# Redesigning a minibinder against a bacterial archease domain

The target is an archease domain-containing protein from bacteria; archeases are best known as partners of the RNA ligase RtcB.

Target sequence: MANKSYEILDHPSDVRVRVFGDTKEELFSNAMRGMNEVLKSVSLKKAVNQRVVVNSFDLNALLVDFLSEVLYLSQVNKEIYTDIKFNKFSDKELEGELIGNTIESFAEDIKAVTYHDLKIEKKDGLYEATILFDI

The binder is a 67-residue minibinder with one helix leaning on the target and strands beside it.

Starting binder sequence: MRVQVDYTVPAVDLDERDEVIRRYKERALEELGIDLDRYRIPFRAKFIPNPDPDSLTLRLDLHIEDR

This is the structural model for those sequences.
Amino acid sequence: MANKSYEILDHPSDVRVRVFGDTKEELFSNAMRGMNEVLKSVSLKKAVNQRVVVNSFDLNALLVDFLSEVLYLSQVNKEIYTDIKFNKFSDKELEGELIGNTIESFAEDIKAVTYHDLKIEKKDGLYEATILFDI
Amino acid sequence: MRVQVDYTVPAVDLDERDEVIRRYKERALEELGIDLDRYRIPFRAKFIPNPDPDSLTLRLDLHIEDR
């Protein structure tokens, strides 16, 4: 057990999450799950579903806009979503059913999902992106 | 209470969108008389194409909780 006299805790202004997927849909689903890890919610285990529809200009913007919509729904409804069933998915638009639970609280807060340096790349058949969250 | 506000903004690159959103969100909250420092307000922002290719509509949805 480490013995400390004091510790000055910084509140980092941002956090980055790197995500991967074999498909674009999987990349988006894993990005949502990565965002949930930042929020660190306490689940109440009451199942919920929410419809999501997002339109954007390109795939990079679509990822940010998707995560921003999911964050908005989580904050407004006090819910966390662990899965999504996509009904429609293209580089400029998606539609799906978010699947999750009600929550008691978020342990952390996200002010915004940012577009900062976001670039979805595909290397050796694997999609990859790093998302910066403003906390 | 849900408030929707539209602004006409210059068409900007992806990297510039974060600052445009921040600026216009602050403007919207100030115009509504909402204390920016007291509340974390759930919001969403959408950039919507205009007939003028040099501009976009920024649509802000703000979820302002009653107390």

In the starting model, the binder's helix ran along target residues A61, T114, Y115 and H116. L14 and R17 rested against Y115, and D18 hydrogen-bonded to the backbone of Y115 and H116. The strands and loops covered a neighboring patch: P42, R44 and H63 lay on the target's Y72, R44 also paired with the acidic E69, and F47, P49 and L56 surrounded F57. R40 formed a salt bridge with D109.

All structures and binding effects described here are computed estimates, and only experiments could confirm them.

Each variant was built on the template, meaning the best design so far, and compared with it.

## 1. P49D

The mutation P49D, in a binder loop, was predicted to be neutral for binding. P49 touched the target's F57, and D49 kept that contact. An acidic side chain gained no charged partner here, which may be why the exchange made little difference. The template stayed as it was.

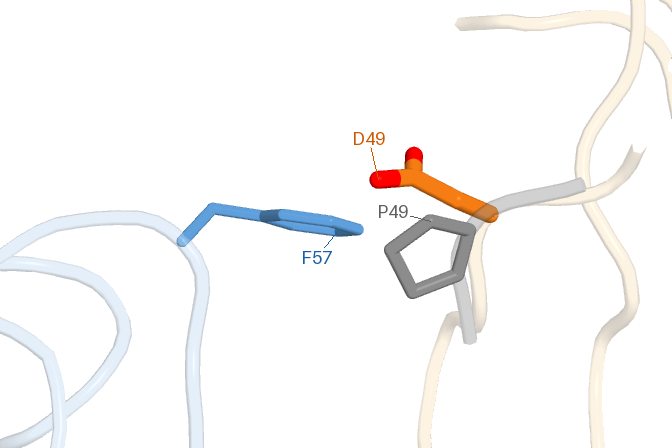
Close-up of P49D, with the old side chain in gray, the new one in orange and target residue F57 in blue. These views use one predicted model apiece and draw its polar contacts as dashes; only those that persist from model to model count as bonds in the text.

## 2. K46R

The K46R variant, altered in strand 2, was modelled as an improved binder. K46 had no steady contact with the target, whereas R46 formed a salt bridge with the target's E69. Both side chains are positively charged, so the gain probably reflects arginine's longer reach and broader charged group. K46R was carried into the template.

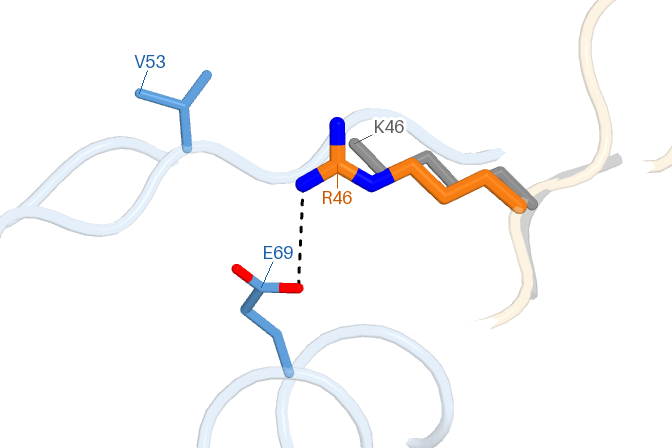
Close-up of K46R, with target residues V53 and E69.

## 3. L56F

With L56F, in strand 3, predicted binding stayed level. L56 sat against the target's F57, and F56 did the same. One hydrophobic side chain replaced another, and the added aromatic ring brought no new contact, which plausibly explains the flat result. L56 was retained.

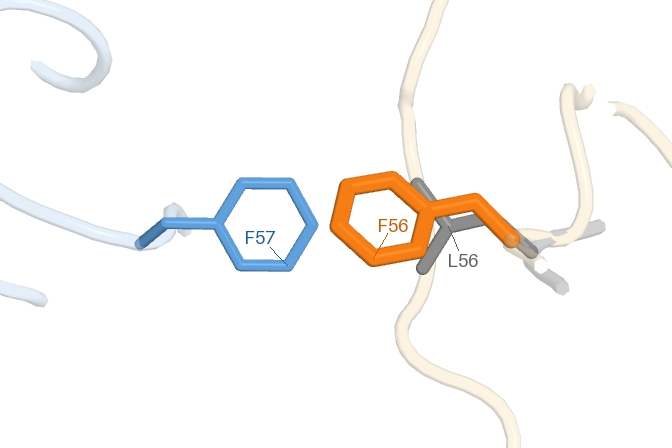
Close-up of L56F, with target residue F57.

## 4. L14Y

For L14Y, near the start of the binding helix, predicted binding stayed put. L14 made hydrophobic contact with the target's A61 and Y115. Y14 kept both, added N60, and formed a hydrogen bond to D58. The contacts alone would suggest a gain, so they don't explain why none was predicted. L14 remained in the template.

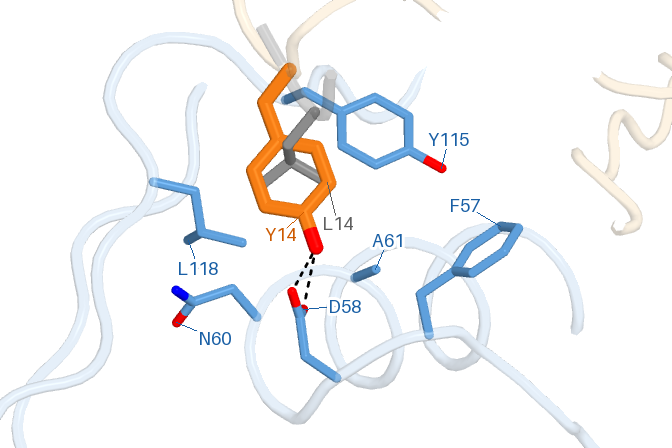
Close-up of L14Y, with target residues F57, D58, N60, A61, Y115 and L118.

## 5. R67V

R67V, at the binder's C-terminal end, was predicted to have a neutral influence on binding. R67 had been close to the target's K78, another positive charge; V67 removed that repulsion but made no steady contact of its own. A single unfavorable pairing at a chain end may simply cost little. The template was unchanged.

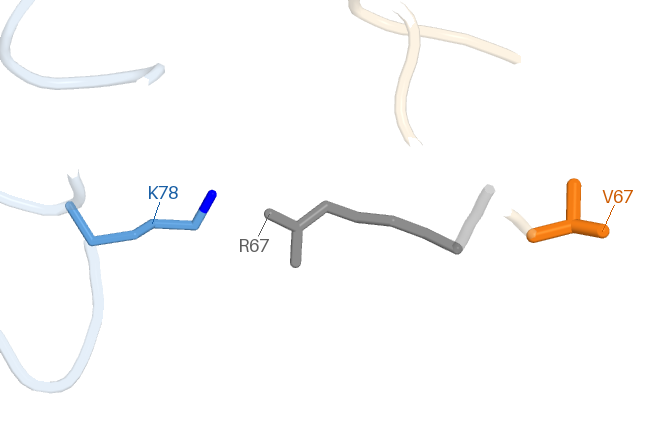
Close-up of R67V, with target residue K78.

## 6. L14Q

Predicted affinity for the target after L14Q was greatly improved. This was the same helix position as in L14Y. L14 had offered only hydrophobic contact with A61 and Y115. Q14 stayed against Y115, hydrogen-bonded to N60, and also hydrogen-bonded to the backbone of Y115 and L118. The binder's H63 gained contact with Y72 as well. The likely reason is that a polar side chain of this length could satisfy polar groups that leucine left unpaired. L14Q joined K46R in the template.

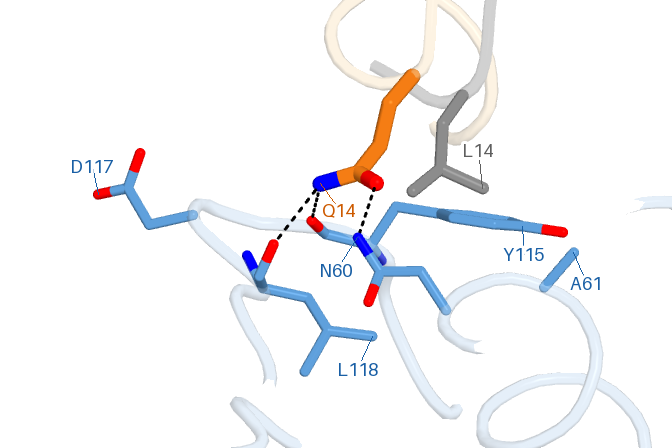
Close-up of L14Q, with target residues N60, A61, Y115, D117 and L118.

## 7. Q14S, R40Y, L56Q and D61N

The combination of Q14S, R40Y, L56Q and D61N was predicted to be neutral for binding. S14 lost all of Q14's hydrogen bonds and only grazed Y115. Y40 gave up R40's salt bridge with D109, but also its nearness to the like-charged K111, and rested on Q75 instead. Q56 made slight contact with F57, and N61 touched Y72 as lightly as D61 had. The lost hydrogen bonds would suggest a weaker binder; the other mutations may have compensated, but the set cannot show which. The template was kept.

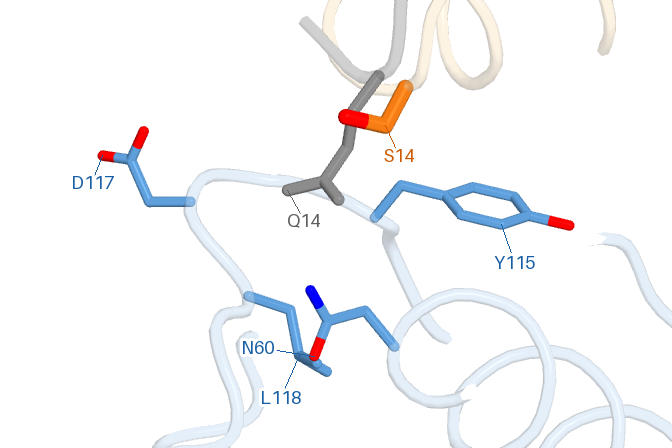
Close-up of Q14S, with target residues N60, Y115, D117 and L118.

## 8. R44Q

The R44Q variant, altered in strand 2, was modelled as an impaired binder. R44 had lain over E69 and Y72 and formed a salt bridge with E69. Q44 still reached both, touched S68 and hydrogen-bonded to E69, but it carried no charge. The binder's R46 also lost its contact with D65. Swapping a salt bridge for a neutral hydrogen bond on an acidic patch probably accounts for the decline. R44 stayed.

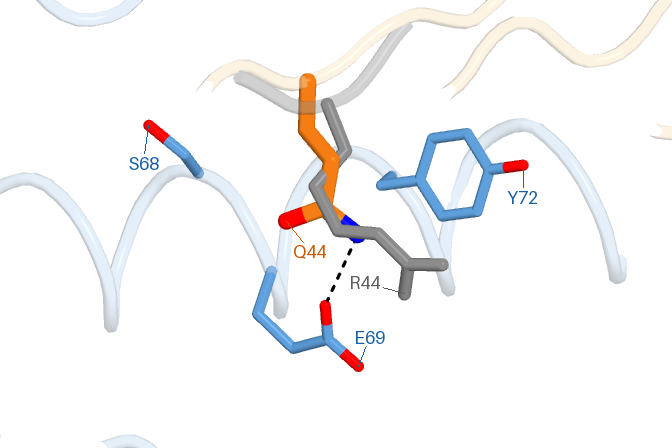
Close-up of R44Q, with target residues S68, E69 and Y72.

## 9. H63I

With H63I, in strand 3, predicted binding dropped. H63 sat against the target's Y72 and V76, and I63 kept both contacts, while the binder's P42 lost its hold on Y72. Isoleucine is hydrophobic but neither aromatic nor polar, so the ring of histidine may suit Y72 better. H63 was retained.

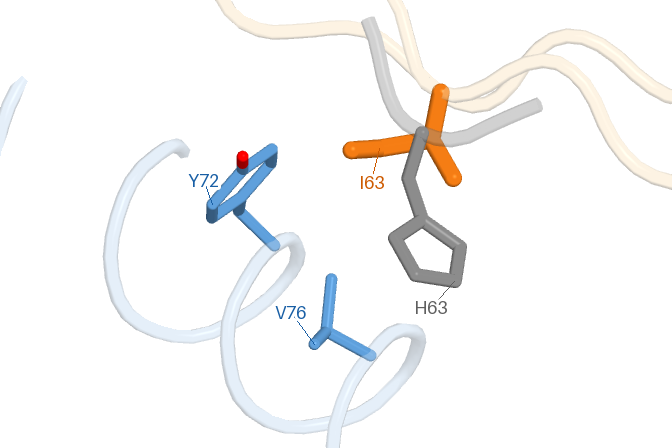
Close-up of H63I, with target residues Y72 and V76.

## 10. R2L, R17L, D18V and P42H

For R2L, R17L, D18V and P42H together, predicted binding went down sharply. In the template, R2 lightly touched Y72 and V76, R17 lay against F57 and Y115, D18 hydrogen-bonded to the backbone of Y115 and H116, and P42 covered Y72, Q75 and V76. The variant had no reliable modelled placement, so its new contacts cannot be read. Valine cannot replace the hydrogen bonds of D18's side chain, which may have contributed, but four changes came at once. None was adopted.

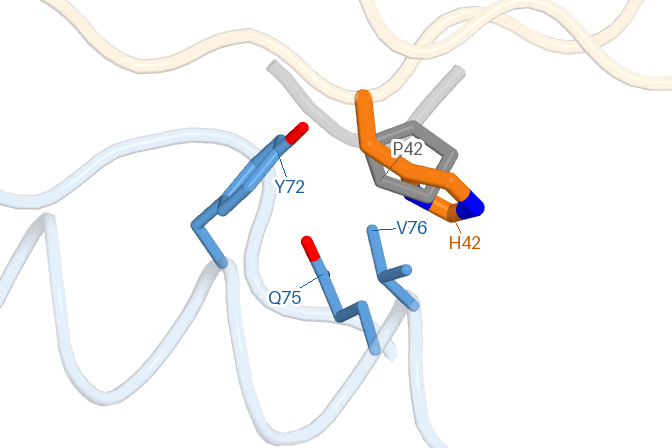
Close-up of P42H, with target residues Y72, Q75 and V76.

## 11. R46E

R46E, in strand 2, was predicted to disfavor binding strongly. R46 had contacted D65 and paired with E69, both acidic target residues. E46 had no steady contact, the binder shifted on the target, and both Q14's hydrogen bond to N60 and H63's contact with Y72 disappeared. Reversing the charge beside two acids most likely turned attraction into repulsion. R46 remained.

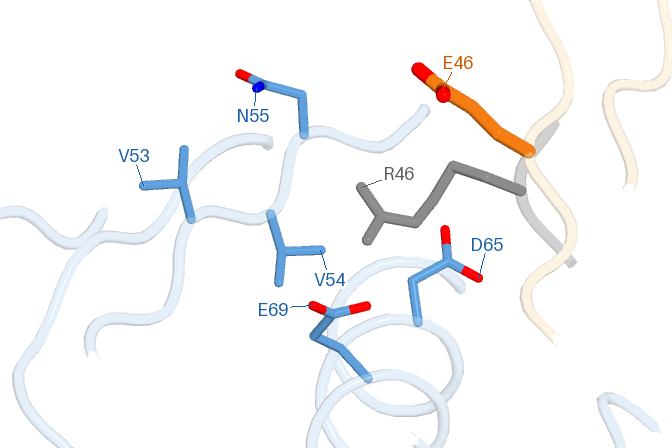
Close-up of R46E, with target residues V53, V54, N55, D65 and E69.

## 12. D18P and R44Q

Predicted affinity for the target after D18P and R44Q was greatly reduced. D18, in the helix, supplied hydrogen bonds to the backbone of Y115 and H116; R44, in strand 2, supplied the salt bridge with E69. The model gave no trustworthy placement for the variant. R44Q alone had brought a smaller predicted loss, so D18P probably added to it: proline has no side-chain group to make those hydrogen bonds and tends to disrupt helices. The template stood.

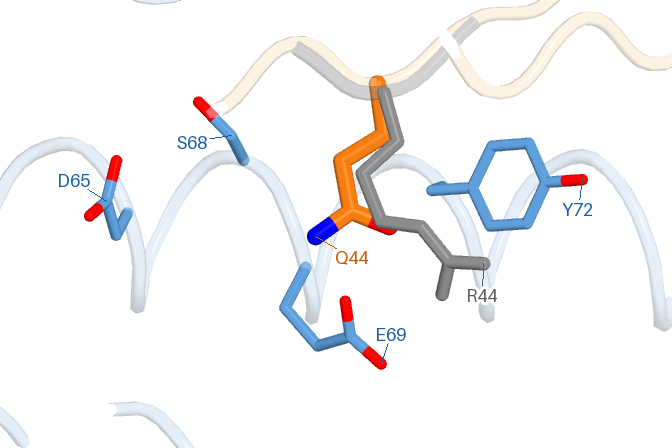
Close-up of R44Q, laid onto the earlier design's pose, with target residues D65, S68, E69 and Y72.

## 13. R2P and F43V

The pair R2P and F43V was predicted to be favorable for binding. R2, in strand 1, had brushed Y72 and V76, and P2 made no steady contact. F43, in strand 2, had lightly touched Y72, K111 and A112, while V43 kept only a slight contact with Y72. Since contacts were lost, not gained, the interface doesn't explain the improvement, and the two mutations cannot be separated. Both entered the template.

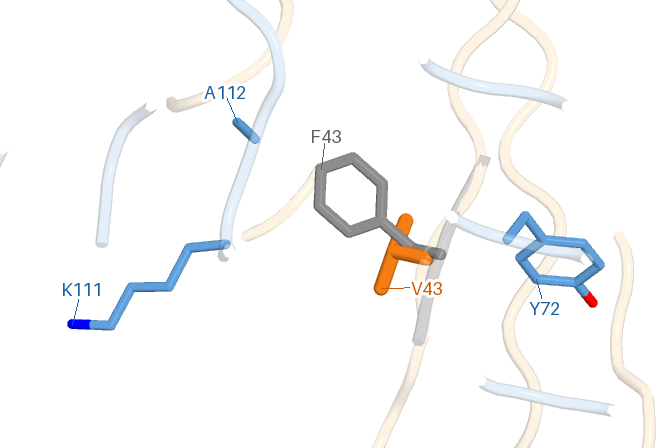
Close-up of F43V, with target residues Y72, K111 and A112.

## 14. R17L, K25L, R46E and P49A

The variant carrying R17L, K25L, R46E and P49A was modelled as a severely impaired binder. R17 had contacted F57 and Y115, K25 had lightly touched K111 and A112, R46 had engaged D65 and E69, and P49 had no steady contact. No dependable placement emerged for the variant. R46E had already been strongly unfavorable by itself, so the renewed charge clash is a likely contributor; the shares of the others remain unknown. The template was kept.

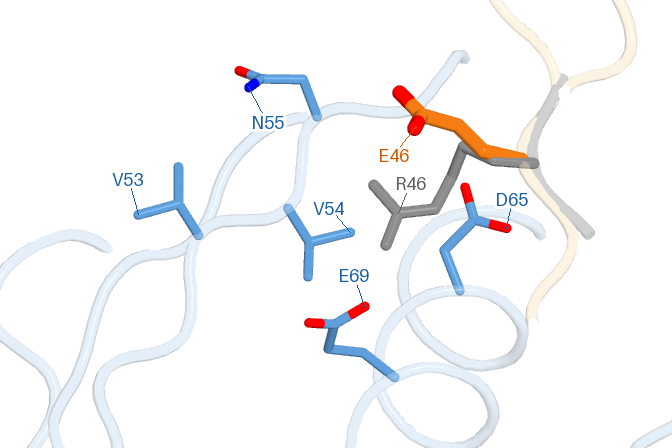
Close-up of R46E, laid onto the earlier design's pose, with target residues V53, V54, N55, D65 and E69.

## 15. D13T and I48L

With D13T and I48L, predicted binding stayed level. D13, in a loop, and I48, in strand 2, both lacked steady target contacts. T13 made none either, and L48 only grazed F57, while R17 lost its contact with that residue. Changes this far from the main contacts might be expected to matter little. Neither was carried forward.

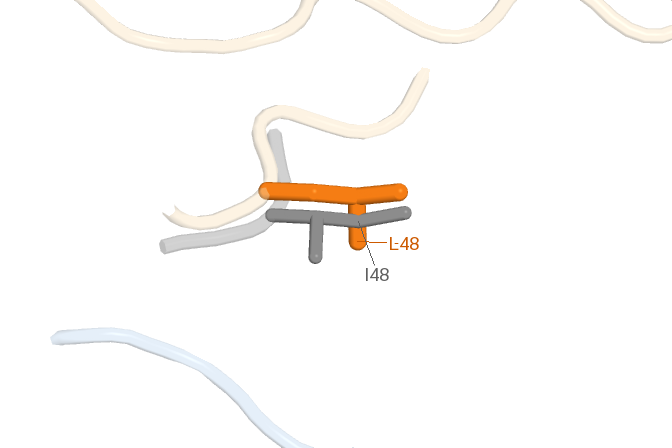
Close-up of I48L, with no target residue close enough to be drawn.

## 16. A45P, I48L, S55G and D66P

For A45P, I48L, S55G and D66P together, predicted binding went up. A45, in strand 2, had lightly touched D65, and P45 did the same. Positions 48, 55 and 66 had no steady target contact before or after. The interface therefore offers no explanation; an effect on the binder's own fold is possible but unproven, and no single mutation can claim the gain. All four entered the template.

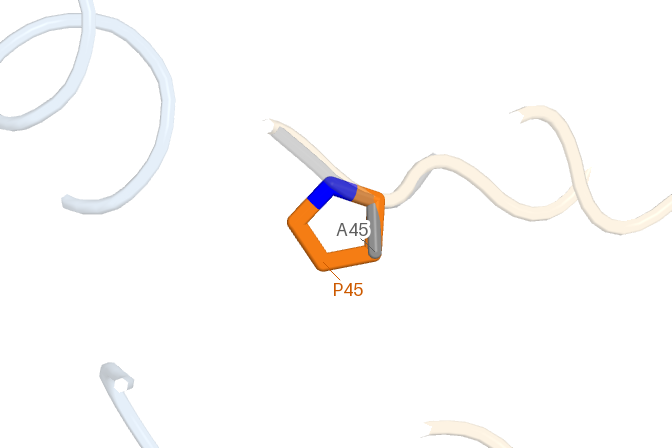
Close-up of A45P, with no target residue close enough to be drawn.

## 17. R40S, V43I, F47L and H63Q

The set R40S, V43I, F47L and H63Q was predicted to disfavor binding. S40 removed a like-charge approach to K78 but made no steady contact. I43 still brushed Y72, L47 still met F57, and Q63 still lay on Y72 and V76. Elsewhere, the binder's E65 lost its salt bridge with K78. That loss, or the loss of aromatic rings at 47 and 63, could be responsible, though the set cannot say which. The template was unchanged.

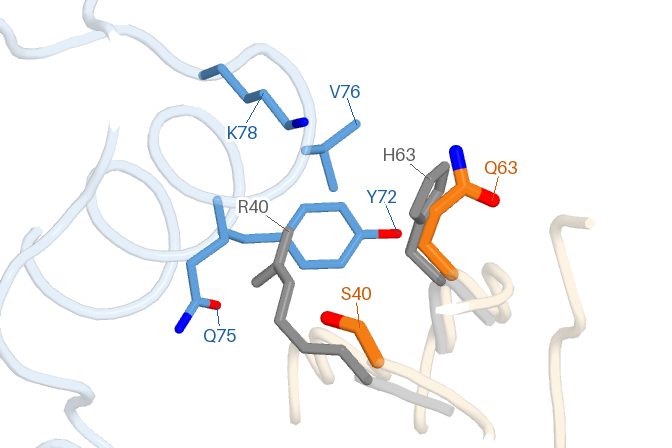
Close-up of H63Q and R40S, with target residues Y72, Q75, V76 and K78.

## 18. R17K, Y24H, K25Y and V43E

Predicted affinity for the target after R17K, Y24H, K25Y and V43E was greatly reduced. In the template's helix, R17 rested on Y115, K25 hydrogen-bonded to the backbone of K111, and Y24 had no steady contact; V43, in strand 2, brushed Y72. The variant's placement was unreliable, so the damage cannot be traced to one position. V43E did put a charge where a small hydrophobic side chain had been, which may have hurt. None was kept.

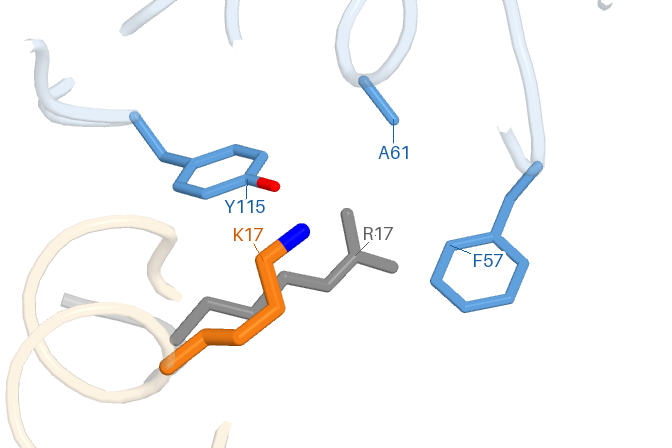
Close-up of R17K, laid onto the earlier design's pose, with target residues F57, A61 and Y115.

## 19. Q14W

The mutation Q14W, in the helix, was predicted to be highly unfavorable for binding. Q14's hydrogen bonds to N60 and to the backbone of Y115 and L118 all vanished, leaving W14 against A61 and Y115. R46 also lost D65 and E69, and F47 lost F57. Tryptophan's bulk probably disturbed the surrounding fit as well as costing those hydrogen bonds. Q14 stayed.

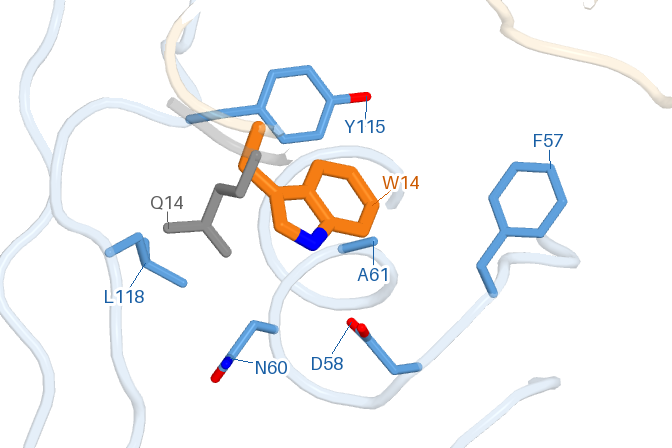
Close-up of Q14W, with target residues F57, D58, N60, A61, Y115 and L118.

## The best design overall

The best design was the template from variant 16, carrying R2P, L14Q, F43V, A45P, K46R, I48L, S55G and D66P. It was predicted to bind far better than the starting design.

Final binder sequence: MPVQVDYTVPAVDQDERDEVIRRYKERALEELGIDLDRYRIPVRPRFLPNPDPDGLTLRLDLHIEPR

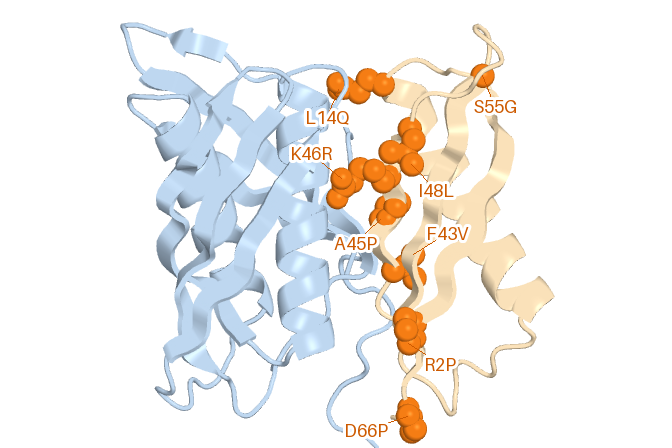
The whole final complex, with the target in pale blue, the binder in pale orange and the side chains that differ from the start as orange spheres.

## What this target wants from a binder

The predictions favor a binder that meets this surface with matched polarity and charge. The clearest lesson concerns the target's acidic patch at D65 and E69, which calls for positive side chains at binder positions 44 and 46. Arginine at 46 was favored over lysine, glutamate there was strongly disfavored, and neutral glutamine at 44 was a step down.

Position 14 faces N60, Y115 and L118, and glutamine was the best choice tried. Leucine and tyrosine were weaker, and tryptophan was far worse. Serine appeared only within a set that came out level, so the value of glutamine's hydrogen bonds is likely but not settled. D18 should probably keep its acidic side chain for the backbone of Y115 and H116, although its replacements were always tested alongside other changes.

Against Y72 and V76, histidine at 63 was favored over isoleucine, and glutamine there belonged to a weaker set. Around F57, positions 49 and 56 tolerated single substitutions, so they look like poor places to seek large gains. Finally, two of the favorable steps changed residues with little or no target contact, a reminder that contacts alone don't account for everything these predictions reward.